# How do side chains shape an antibody's fit to an Acinetobacter DUF5666 protein?

The starting design is an antibody Fv that sits against the strands and loops of a DUF5666 domain-containing protein from Acinetobacter, mostly through its heavy chain. All structures and binding effects here are computed, not measured.

Target: MKFLNLLAVISMLSMSSAYAATLNVKMKKNTQWGEESAQLVTDKGLISIYALELTKKQANDLNTLKKGNCVQIKAKDQTLEKSEGVISIMEFESAKTVKCK

Starting design: VH: QVQLVQSGAEVKKPGSSVKVSCKASGYTFSKSSISWVRQAPGQGLEYLGYIIVSPDLTNYNEKFKGRVTITADKSTSTAYMELSSLRSEDTAVYYCARAVRGPDVPRGRDVWGQGTMVTVSS VL: DVVMTQSPLSLPVTLGQPASISCRSSQSQEEFPFIVIFNWFQQRPGQSPRRLIYKVSNRDSGVPDRFSGSGSGTDFTLKISRVEAEDVGVYYCMQQVGALVTFGQGTKLEIK

Predicted structure:
Amino acid sequence: MKFLNLLAVISMLSMSSAYAATLNVKMKKNTQWGEESAQLVTDKGLISIYALELTKKQANDLNTLKKGNCVQIKAKDQTLEKSEGVISIMEFESAKTVKCK
Amino acid sequence: QVQLVQSGAEVKKPGSSVKVSCKASGYTFSKSSISWVRQAPGQGLEYLGYIIVSPDLTNYNEKFKGRVTITADKSTSTAYMELSSLRSEDTAVYYCARAVRGPDVPRGRDVWGQGTMVTVSS
Amino acid sequence: DVVMTQSPLSLPVTLGQPASISCRSSQSQEEFPFIVIFNWFQQRPGQSPRRLIYKVSNRDSGVPDRFSGSGSGTDFTLKISRVEAEDVGVYYCMQQVGALVTFGQGTKLEIK
């Protein structure tokens, strides 16, 4: 039972990668909001940021991002999960514009 | 025992305003969004707008822009919807509904209030 | 503006038989990459609406597996493989594009 449960948990966890999250992206659209997420359409795909626990500062920082901005996004470890072409962030920290390279 | 309990029925005259409350219990209200939907008698569902509680971010259906205001009070776990300049066609049942992320529903759970009948008559 | 058109508007079904409800959006999901949400709701007589299906095909918690959703682009379908008496009610499709949320007119499911 313990070995089977461990293998099942490992198999489910291997469907996703979680790591320290500094993402550098270029915005293809202005930030778009839904009821549960802020969505960033970027050169690295869709980034979906969980919105229900954002602070006002975090929401404002995301809301100021515009098409063409190069953006550095930081999130905590094990909150970045890439599946089905979407990068999901559950523990967003910050976003800031940076110079494009 | 997640609940959204709405304020009671109201009868209003044209040109007045109504403010409907939606009190949340059984979950962390500040980690949710609240949306408002109405249903005229014998008719379908019509969306009014939402609030994401923590960042206090609102969006409204353009049809109601300038007449609807949605707010939240974290200290009482209560959301409000105010509709001004009432007309007879605003007669409807008004519902609040939430979204959260929890262990049972990865993309949140859509729980609805019991509805509040607002009757606008001259 | 987005118009959601449901068909049929009235659906009498014999107990135990399948039922199918179609919903067509006036705007294609392909025009709005990655942000379009499509849901199905059930409203039983005298009750508040209940979400059945989110993101086209995902059942909400507690929704029986006889309910399934499918579709893409502008055409979406809700299917009930074996209708039960508790399934009586009105079914609404909903599309969300950003902050724009639009419901279909509803399909009334009745047992004949």
């Amino acid at each position: 039972m313990k070995f089977l449960n461990l293998l099942a948990v490992i198999s489910m966890l291997s469907m996703s990668s979680a790591y320290a999250a500094t993402l550098n992206v270029k915005m293809k659209k202005n930030t778009q909001w839904g009821e549960e997420s802020a969505q960033l359409v970027t050169d690295k795909g869709l980034i979906s940021i969980y919105a229900l626990e954002l602070t006002k500062k975090q929401a404002n920082d995301l809301n100021t991002l515009k098409k063409g901005n190069c953006v550095q996004i930081k999130a905590k470890d094990q909150t970045l999960e890439k599946s089905e072409g979407v990068i999901s962030i559950m523990e967003f920290e910050s976003a800031k514009t940076v110079k494009c390279k | 025992q997640v609940q959204l309990v709405q304020s009671g029925a109201e009868v209003k005259k044209p040109g007045s305003s109504v403010k409907v409350s939606c009190k949340a219990s059984g979950y962390t209200f500040s980690k949710s969004s609240i949306s408002w939907v109405r249903q005229a008698p014998g008719q379908g569902l019509e969306y009014l707008g939402y609030i994401i509680v923590s960042p206090d971010l609102t969006n409204y259906n353009e049809k109601f822009k300038g007449r609807v205001t949605i707010t939240a009070d974290k200290s009482t776990s209560t959301a409000y919807m105010e509709l001004s300049s009432l007309r007879s066609e605003d007669t409807a049942v008004y519902y609040c509904a939430r979204a959260v992320r929890g262990p049972d529903v990865p993309r949140g759970r859509d729980v609805w209030g019991q509805g509040t009948m607002v009757t606008v008559s001259s | 503006d987005v118009v959601m058109t449901q068909s049929p508007l009235s659906l009498p079904v014999t107990l135990g038989q399948p039922a199918s409800i179609s919903c067509r959006s006036s705007q294609s999901q392909e025009e709005f990459p990655f942000i379009v949400i499509f849901n199905w709701f059930q409203q039983r007589p005298g009750q508040s609406p209940r979400r059945l299906i989110y993101k086209v095909s995902n059942r909400d918690s507690g929704v029986p597996d006889r309910f399934s959703g499918s579709g893409s682009g502008t055409d979406f379908t809700l299917k009930i493989s074996r209708v039960e008496a508790e399934d009586v009610g009105v079914y609404y499709c909903m599309q969300q594009v950003g902050a724009l949320v639009t419901f279909g007119q509803g399909t009334k499911l009745e047992i004949k």

Numbering is sequential along each chain, and antibody residues are labelled heavy or light. Heavy S33, Y50 and I52 gather around target E35, while heavy L57 rests against target W33. Heavy K31 and D56 form salt bridges with target E53 and K56, respectively, and heavy R101 lies against target Y50 and M90. Light P33 and I35 meet target K29 and Q39.

Each mutant is made from, and compared with, the working design, meaning the best one so far.

## 1. What do heavy S33T and I52R do together?

They are predicted to impair binding severely. Heavy S33 in CDR-H1 hydrogen-bonds to the backbone of target E35, and heavy I52 in CDR-H2 fits against target E35, A51 and L52. The mutant cannot be placed reliably. Larger side chains may crowd this area, but neither edit can be blamed alone.

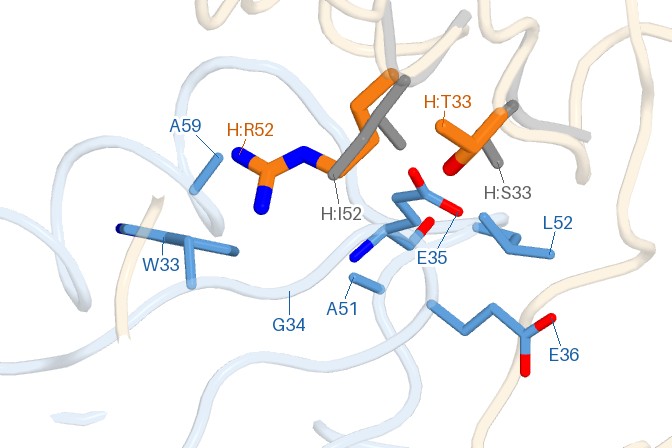
Heavy S33T and I52R are shown near target E35, A51 and L52, with old side chains gray, new ones orange and target residues blue. Only one of the repeated predictions is pictured each time, with dashes for its possible hydrogen bonds; the text goes by what most predictions agree on, which may be fewer bonds.

## 2. How does light A99G fare?

This edit is predicted to impair binding. The CDR-L3 alanine only grazes target W33, whereas glycine makes a hydrogen bond with it, backbone to backbone. However, heavy R101 loses contact with target M90. That loss, or glycine's flexibility, may outweigh the new bond.

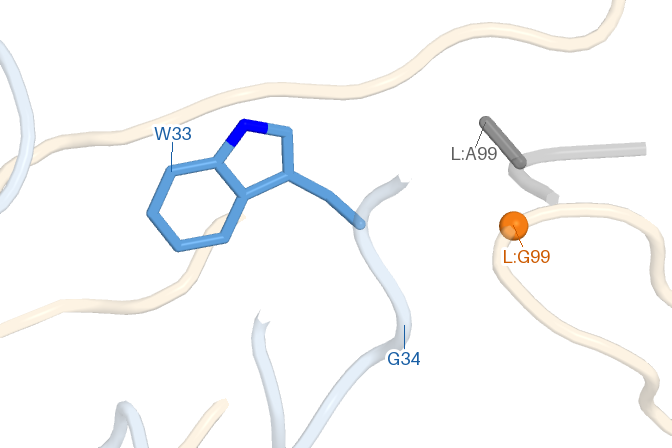
Light A99G is shown beside target W33 and G34.

## 3. What happens with heavy R101F?

The prediction is impaired binding. Arginine in CDR-H3 leans on target Y50 and M90, but phenylalanine finds no lasting partner. The antibody shifts, separating heavy I52 from target L52 and heavy A99 from target E36, and breaking the hydrogen bond from heavy S54 to target L54. A rigid ring apparently cannot replace arginine's long, charged side chain.

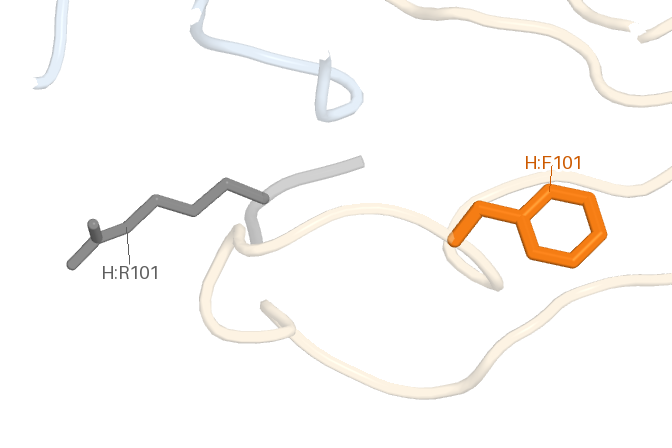
Heavy R101F is shown with no target residue near enough to draw.

## 4. What is the effect of heavy G108E?

It is predicted to impair binding. This CDR-H3 glycine just brushes target E36, and the mutant has no dependable modelled position. Glutamate may be unwelcome because it brings both bulk and a like charge toward that acidic residue.

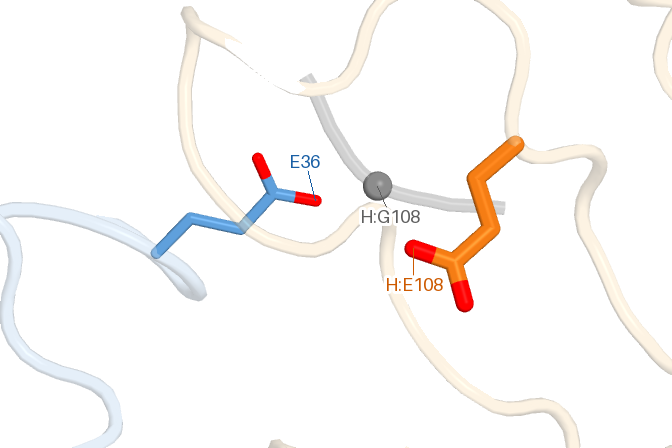
Heavy G108E is shown with target E36.

## 5. What does light G98R do?

A large impairment of binding is predicted. The CDR-L3 glycine makes glancing contact with target W33, and with arginine the antibody's placement becomes uncertain. There may be too little room, or the loop may need a backbone shape that favors glycine.

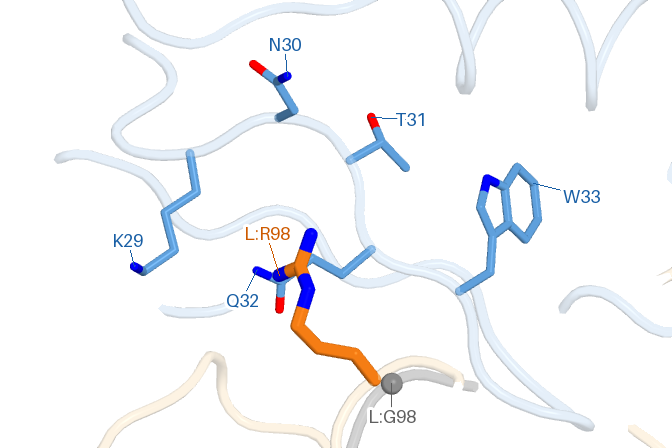
Light G98R is shown alongside target K29 through W33.

## 6. How does heavy V105F compare?

It is predicted to improve binding, and this mutant becomes the working design. Valine at this CDR-H3 position has no stable contact, while phenylalanine lies across target S37, S48, I49, Y50, S88, I89 and M90. Heavy R101 also gains a salt bridge to target E53, and the heavy R107 backbone gains a hydrogen bond to target E36. The broad ring probably spans a surface that valine cannot reach, steadying the surrounding loop.

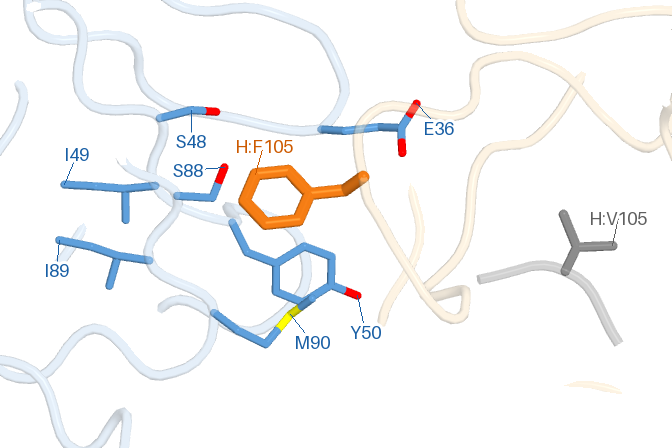
Heavy V105F is shown among target residues including S48, Y50, I89 and M90.

## 7. What follows from heavy F105S?

Serine is predicted to impair binding. It keeps none of the ring's steady contacts around target Y50 and M90. The salt bridge between heavy R101 and target E53 also goes, as does the contact between heavy P106 and target E36. A small polar side chain seems unable to anchor the loop.

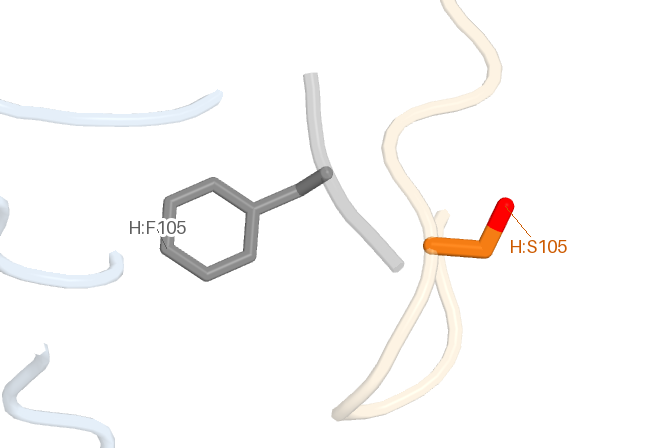
Heavy F105S is shown with no target residue within drawing range.

## 8. What about heavy K31Y with light Q96R?

Together they are predicted to impair binding greatly. Beforehand, heavy K31 in CDR-H1 touches target E53, and light Q96 in CDR-L3 touches target E35. Afterward, no trustworthy arrangement emerges. Lost charge near target E53 or crowding near target E35 could be responsible, but the effects cannot be separated.

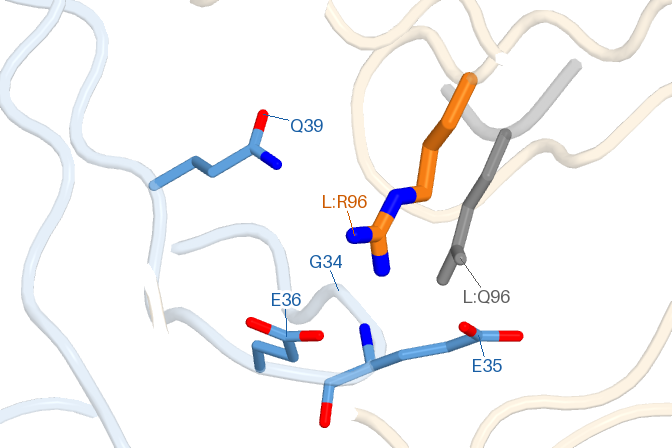
Light Q96R is shown with target G34, E35, E36 and Q39.

## 9. How does heavy F105I perform?

Impaired binding is predicted. Isoleucine does not hold the patch around target Y50 and M90, and the antibody shifts. Heavy K31 gains a salt bridge to target E53, and heavy S35 and Y47 gain hydrogen bonds to target E35. Meanwhile, heavy R101 loses its salt bridge, and heavy P106 and R107 lose their links to target E36. Hydrophobicity alone appears insufficient without the ring's reach and flat shape.

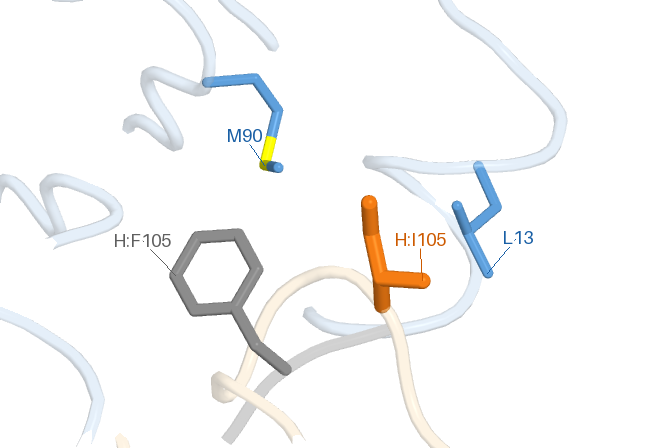
Heavy F105I is shown with target L13 and M90.

## 10. What comes of heavy K31A with light F32N?

The pair is predicted to impair binding sharply. Shortening heavy K31 removes its contact with target E53, while light position 32 in CDR-L1 has no persistent target contact before or after. Losing a positive charge near glutamate may matter, but the light edit could also disturb its own loop.

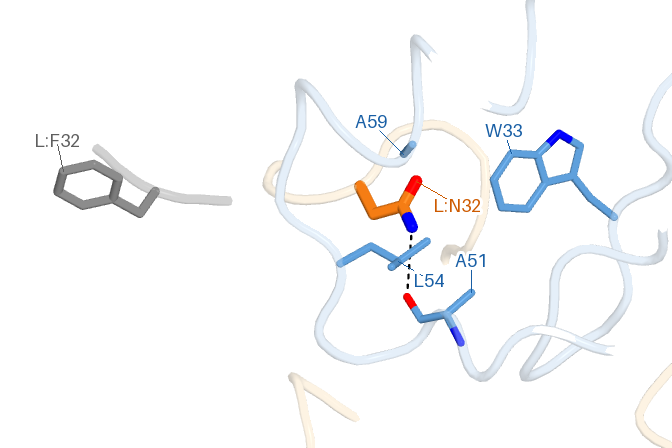
Light F32N is shown with target W33, A51, L54 and A59.

## 11. How do heavy S33N and F105Y fare together?

Binding is predicted to be severely impaired. The edits alter both the serine bonded to the target E35 backbone and the ring lying against target Y50 and M90. The resulting complex is too uncertain for its contacts to be read. Either the larger asparagine or tyrosine's added hydroxyl might fit poorly.

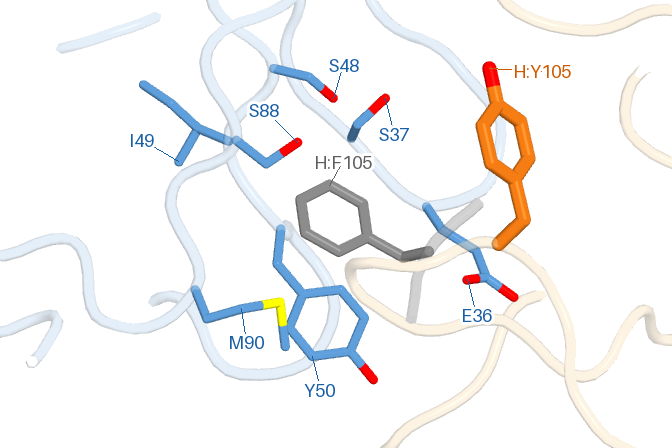
Heavy F105Y is shown near target S37, S48, Y50 and M90.

## 12. What does heavy L57F change?

It is predicted to impair binding greatly. Both side chains at this CDR-H2 position rest against target W33. Heavy P55 gains contact with target K56, while heavy S54 loses its hydrogen bond to the target L54 backbone. The larger ring may nudge the loop, though these modest changes do not explain so large an effect.

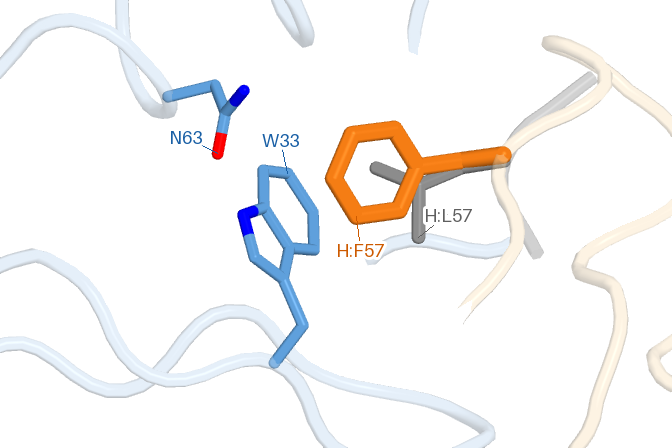
Heavy L57F is shown beside target W33 and N63.

## 13. What happens with heavy S33A?

This edit is predicted to impair binding severely. Alanine lacks the hydroxyl that bonds to the backbone of target E35, and the mutant has no reliable placement. Because the side chain shrinks, the missing hydrogen bond is a likelier cause than crowding.

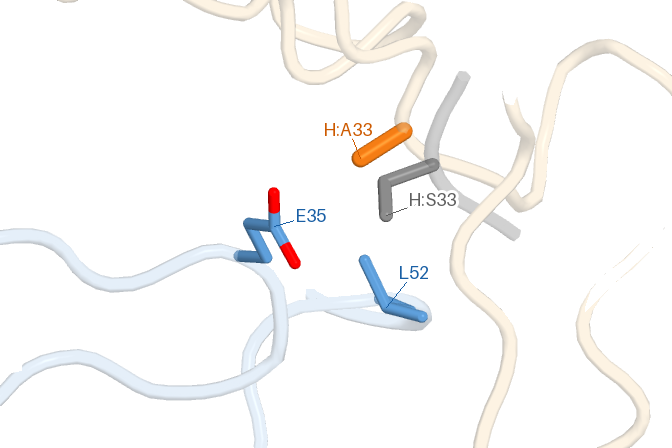
Heavy S33A is shown with target E35 and L52.

## 14. What is the effect of heavy P55L?

Leucine is predicted to improve binding and joins the working design. Proline in CDR-H2 contacts target A59, whereas leucine also reaches target L54 and K56. Heavy S54 gains a hydrogen bond to the target L52 backbone.

In exchange, heavy S33 and I52 lose close packing with target E35 and A51, respectively, and light A99 loses a backbone hydrogen bond to target W33. Leucine's wider nonpolar contact plausibly outweighs these losses.

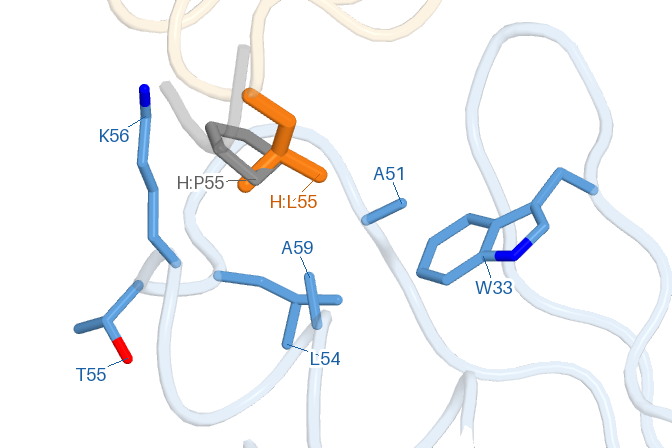
Heavy P55L is shown near target L54, T55, K56 and A59.

## 15. What do heavy R109P and light F34N do together?

They are predicted to improve binding, and both enter the working design. Heavy position 109 in CDR-H3 trades a salt bridge with target E35 for a faint touch. Light position 34 in CDR-L1 trades nonpolar contact with target L46 for a hydrogen bond to target Q32. Proline may stiffen its loop usefully, or the new bond may help, but neither edit is tested alone.

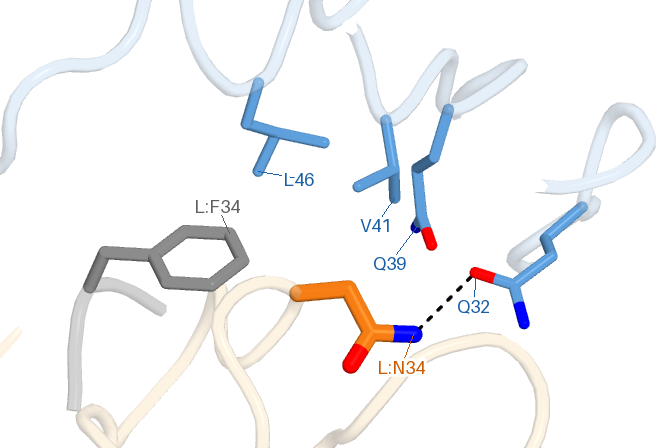
Light F34N is shown with target Q32, Q39, V41 and L46.

## 16. What about heavy G108Q with light P33V?

This combination is predicted to impair binding. Heavy Q108 keeps the backbone hydrogen bond to target E36 and adds contact with target E35, as do heavy S35 and P109. In CDR-L1, light P33 skims target V41 and L46, while valine skims only the latter. The contacts do not explain the decline, which might reflect strain in either loop.

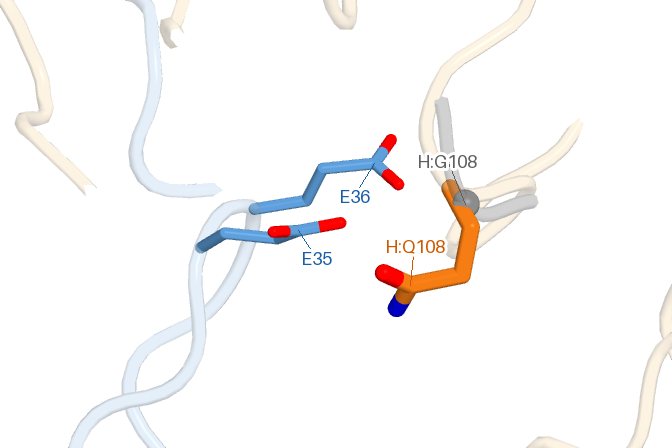
Heavy G108Q is shown beside target E35 and E36.

## 17. How does light A99Y compare?

Predicted binding is essentially unchanged, so the working design keeps alanine. Both side chains only brush target W33 and G34, suggesting that the ring is accommodated without finding a useful partner.

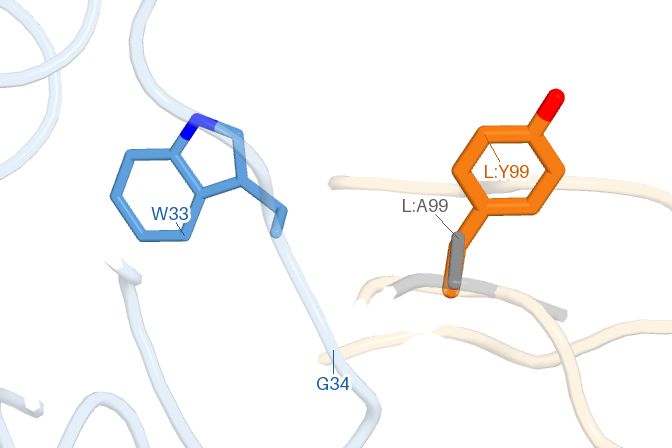
Light A99Y is shown with target W33 and G34.

## Which design ranks highest?

The best design carries heavy P55L, V105F and R109P with light F34N. It is predicted to bind far better than the starting design, and its interface is modelled with confidence.

Final design: VH: QVQLVQSGAEVKKPGSSVKVSCKASGYTFSKSSISWVRQAPGQGLEYLGYIIVSLDLTNYNEKFKGRVTITADKSTSTAYMELSSLRSEDTAVYYCARAVRGPDFPRGPDVWGQGTMVTVSS VL: DVVMTQSPLSLPVTLGQPASISCRSSQSQEEFPNIVIFNWFQQRPGQSPRRLIYKVSNRDSGVPDRFSGSGSGTDFTLKISRVEAEDVGVYYCMQQVGALVTFGQGTKLEIK

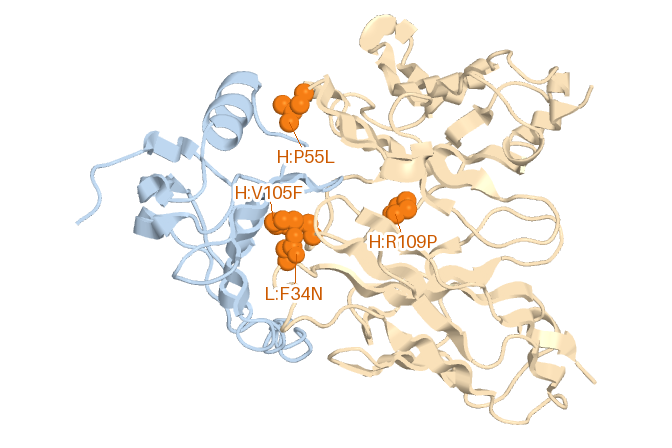
The whole final complex is shown with the target pale blue, the antibody pale orange and side chains that differ from the start as orange spheres.

## What does this target want from a binder?

The predictions favor well-fitted nonpolar side chains on the heavy chain: phenylalanine at 105 across the patch around target Y50 and M90, leucine at 55 against target L54, K56 and A59, and leucine at 57 beside target W33.

They also favor precise polar contacts. Heavy S33 offers a small hydroxyl to the target E35 backbone, and the backbones of heavy R107 and G108 bond to target E36. Heavy R101 supplies a long, positive side chain that pairs with target E53 and E91 in the final model. Heavy P109 and light N34 are supported only as a pair.

The predictions argue against valine, isoleucine or serine at heavy 105, phenylalanine at heavy 57 or 101, alanine at heavy 33, and large charged replacements for heavy G108 or light G98. Added bulk appears to pay only where the target offers a matching surface.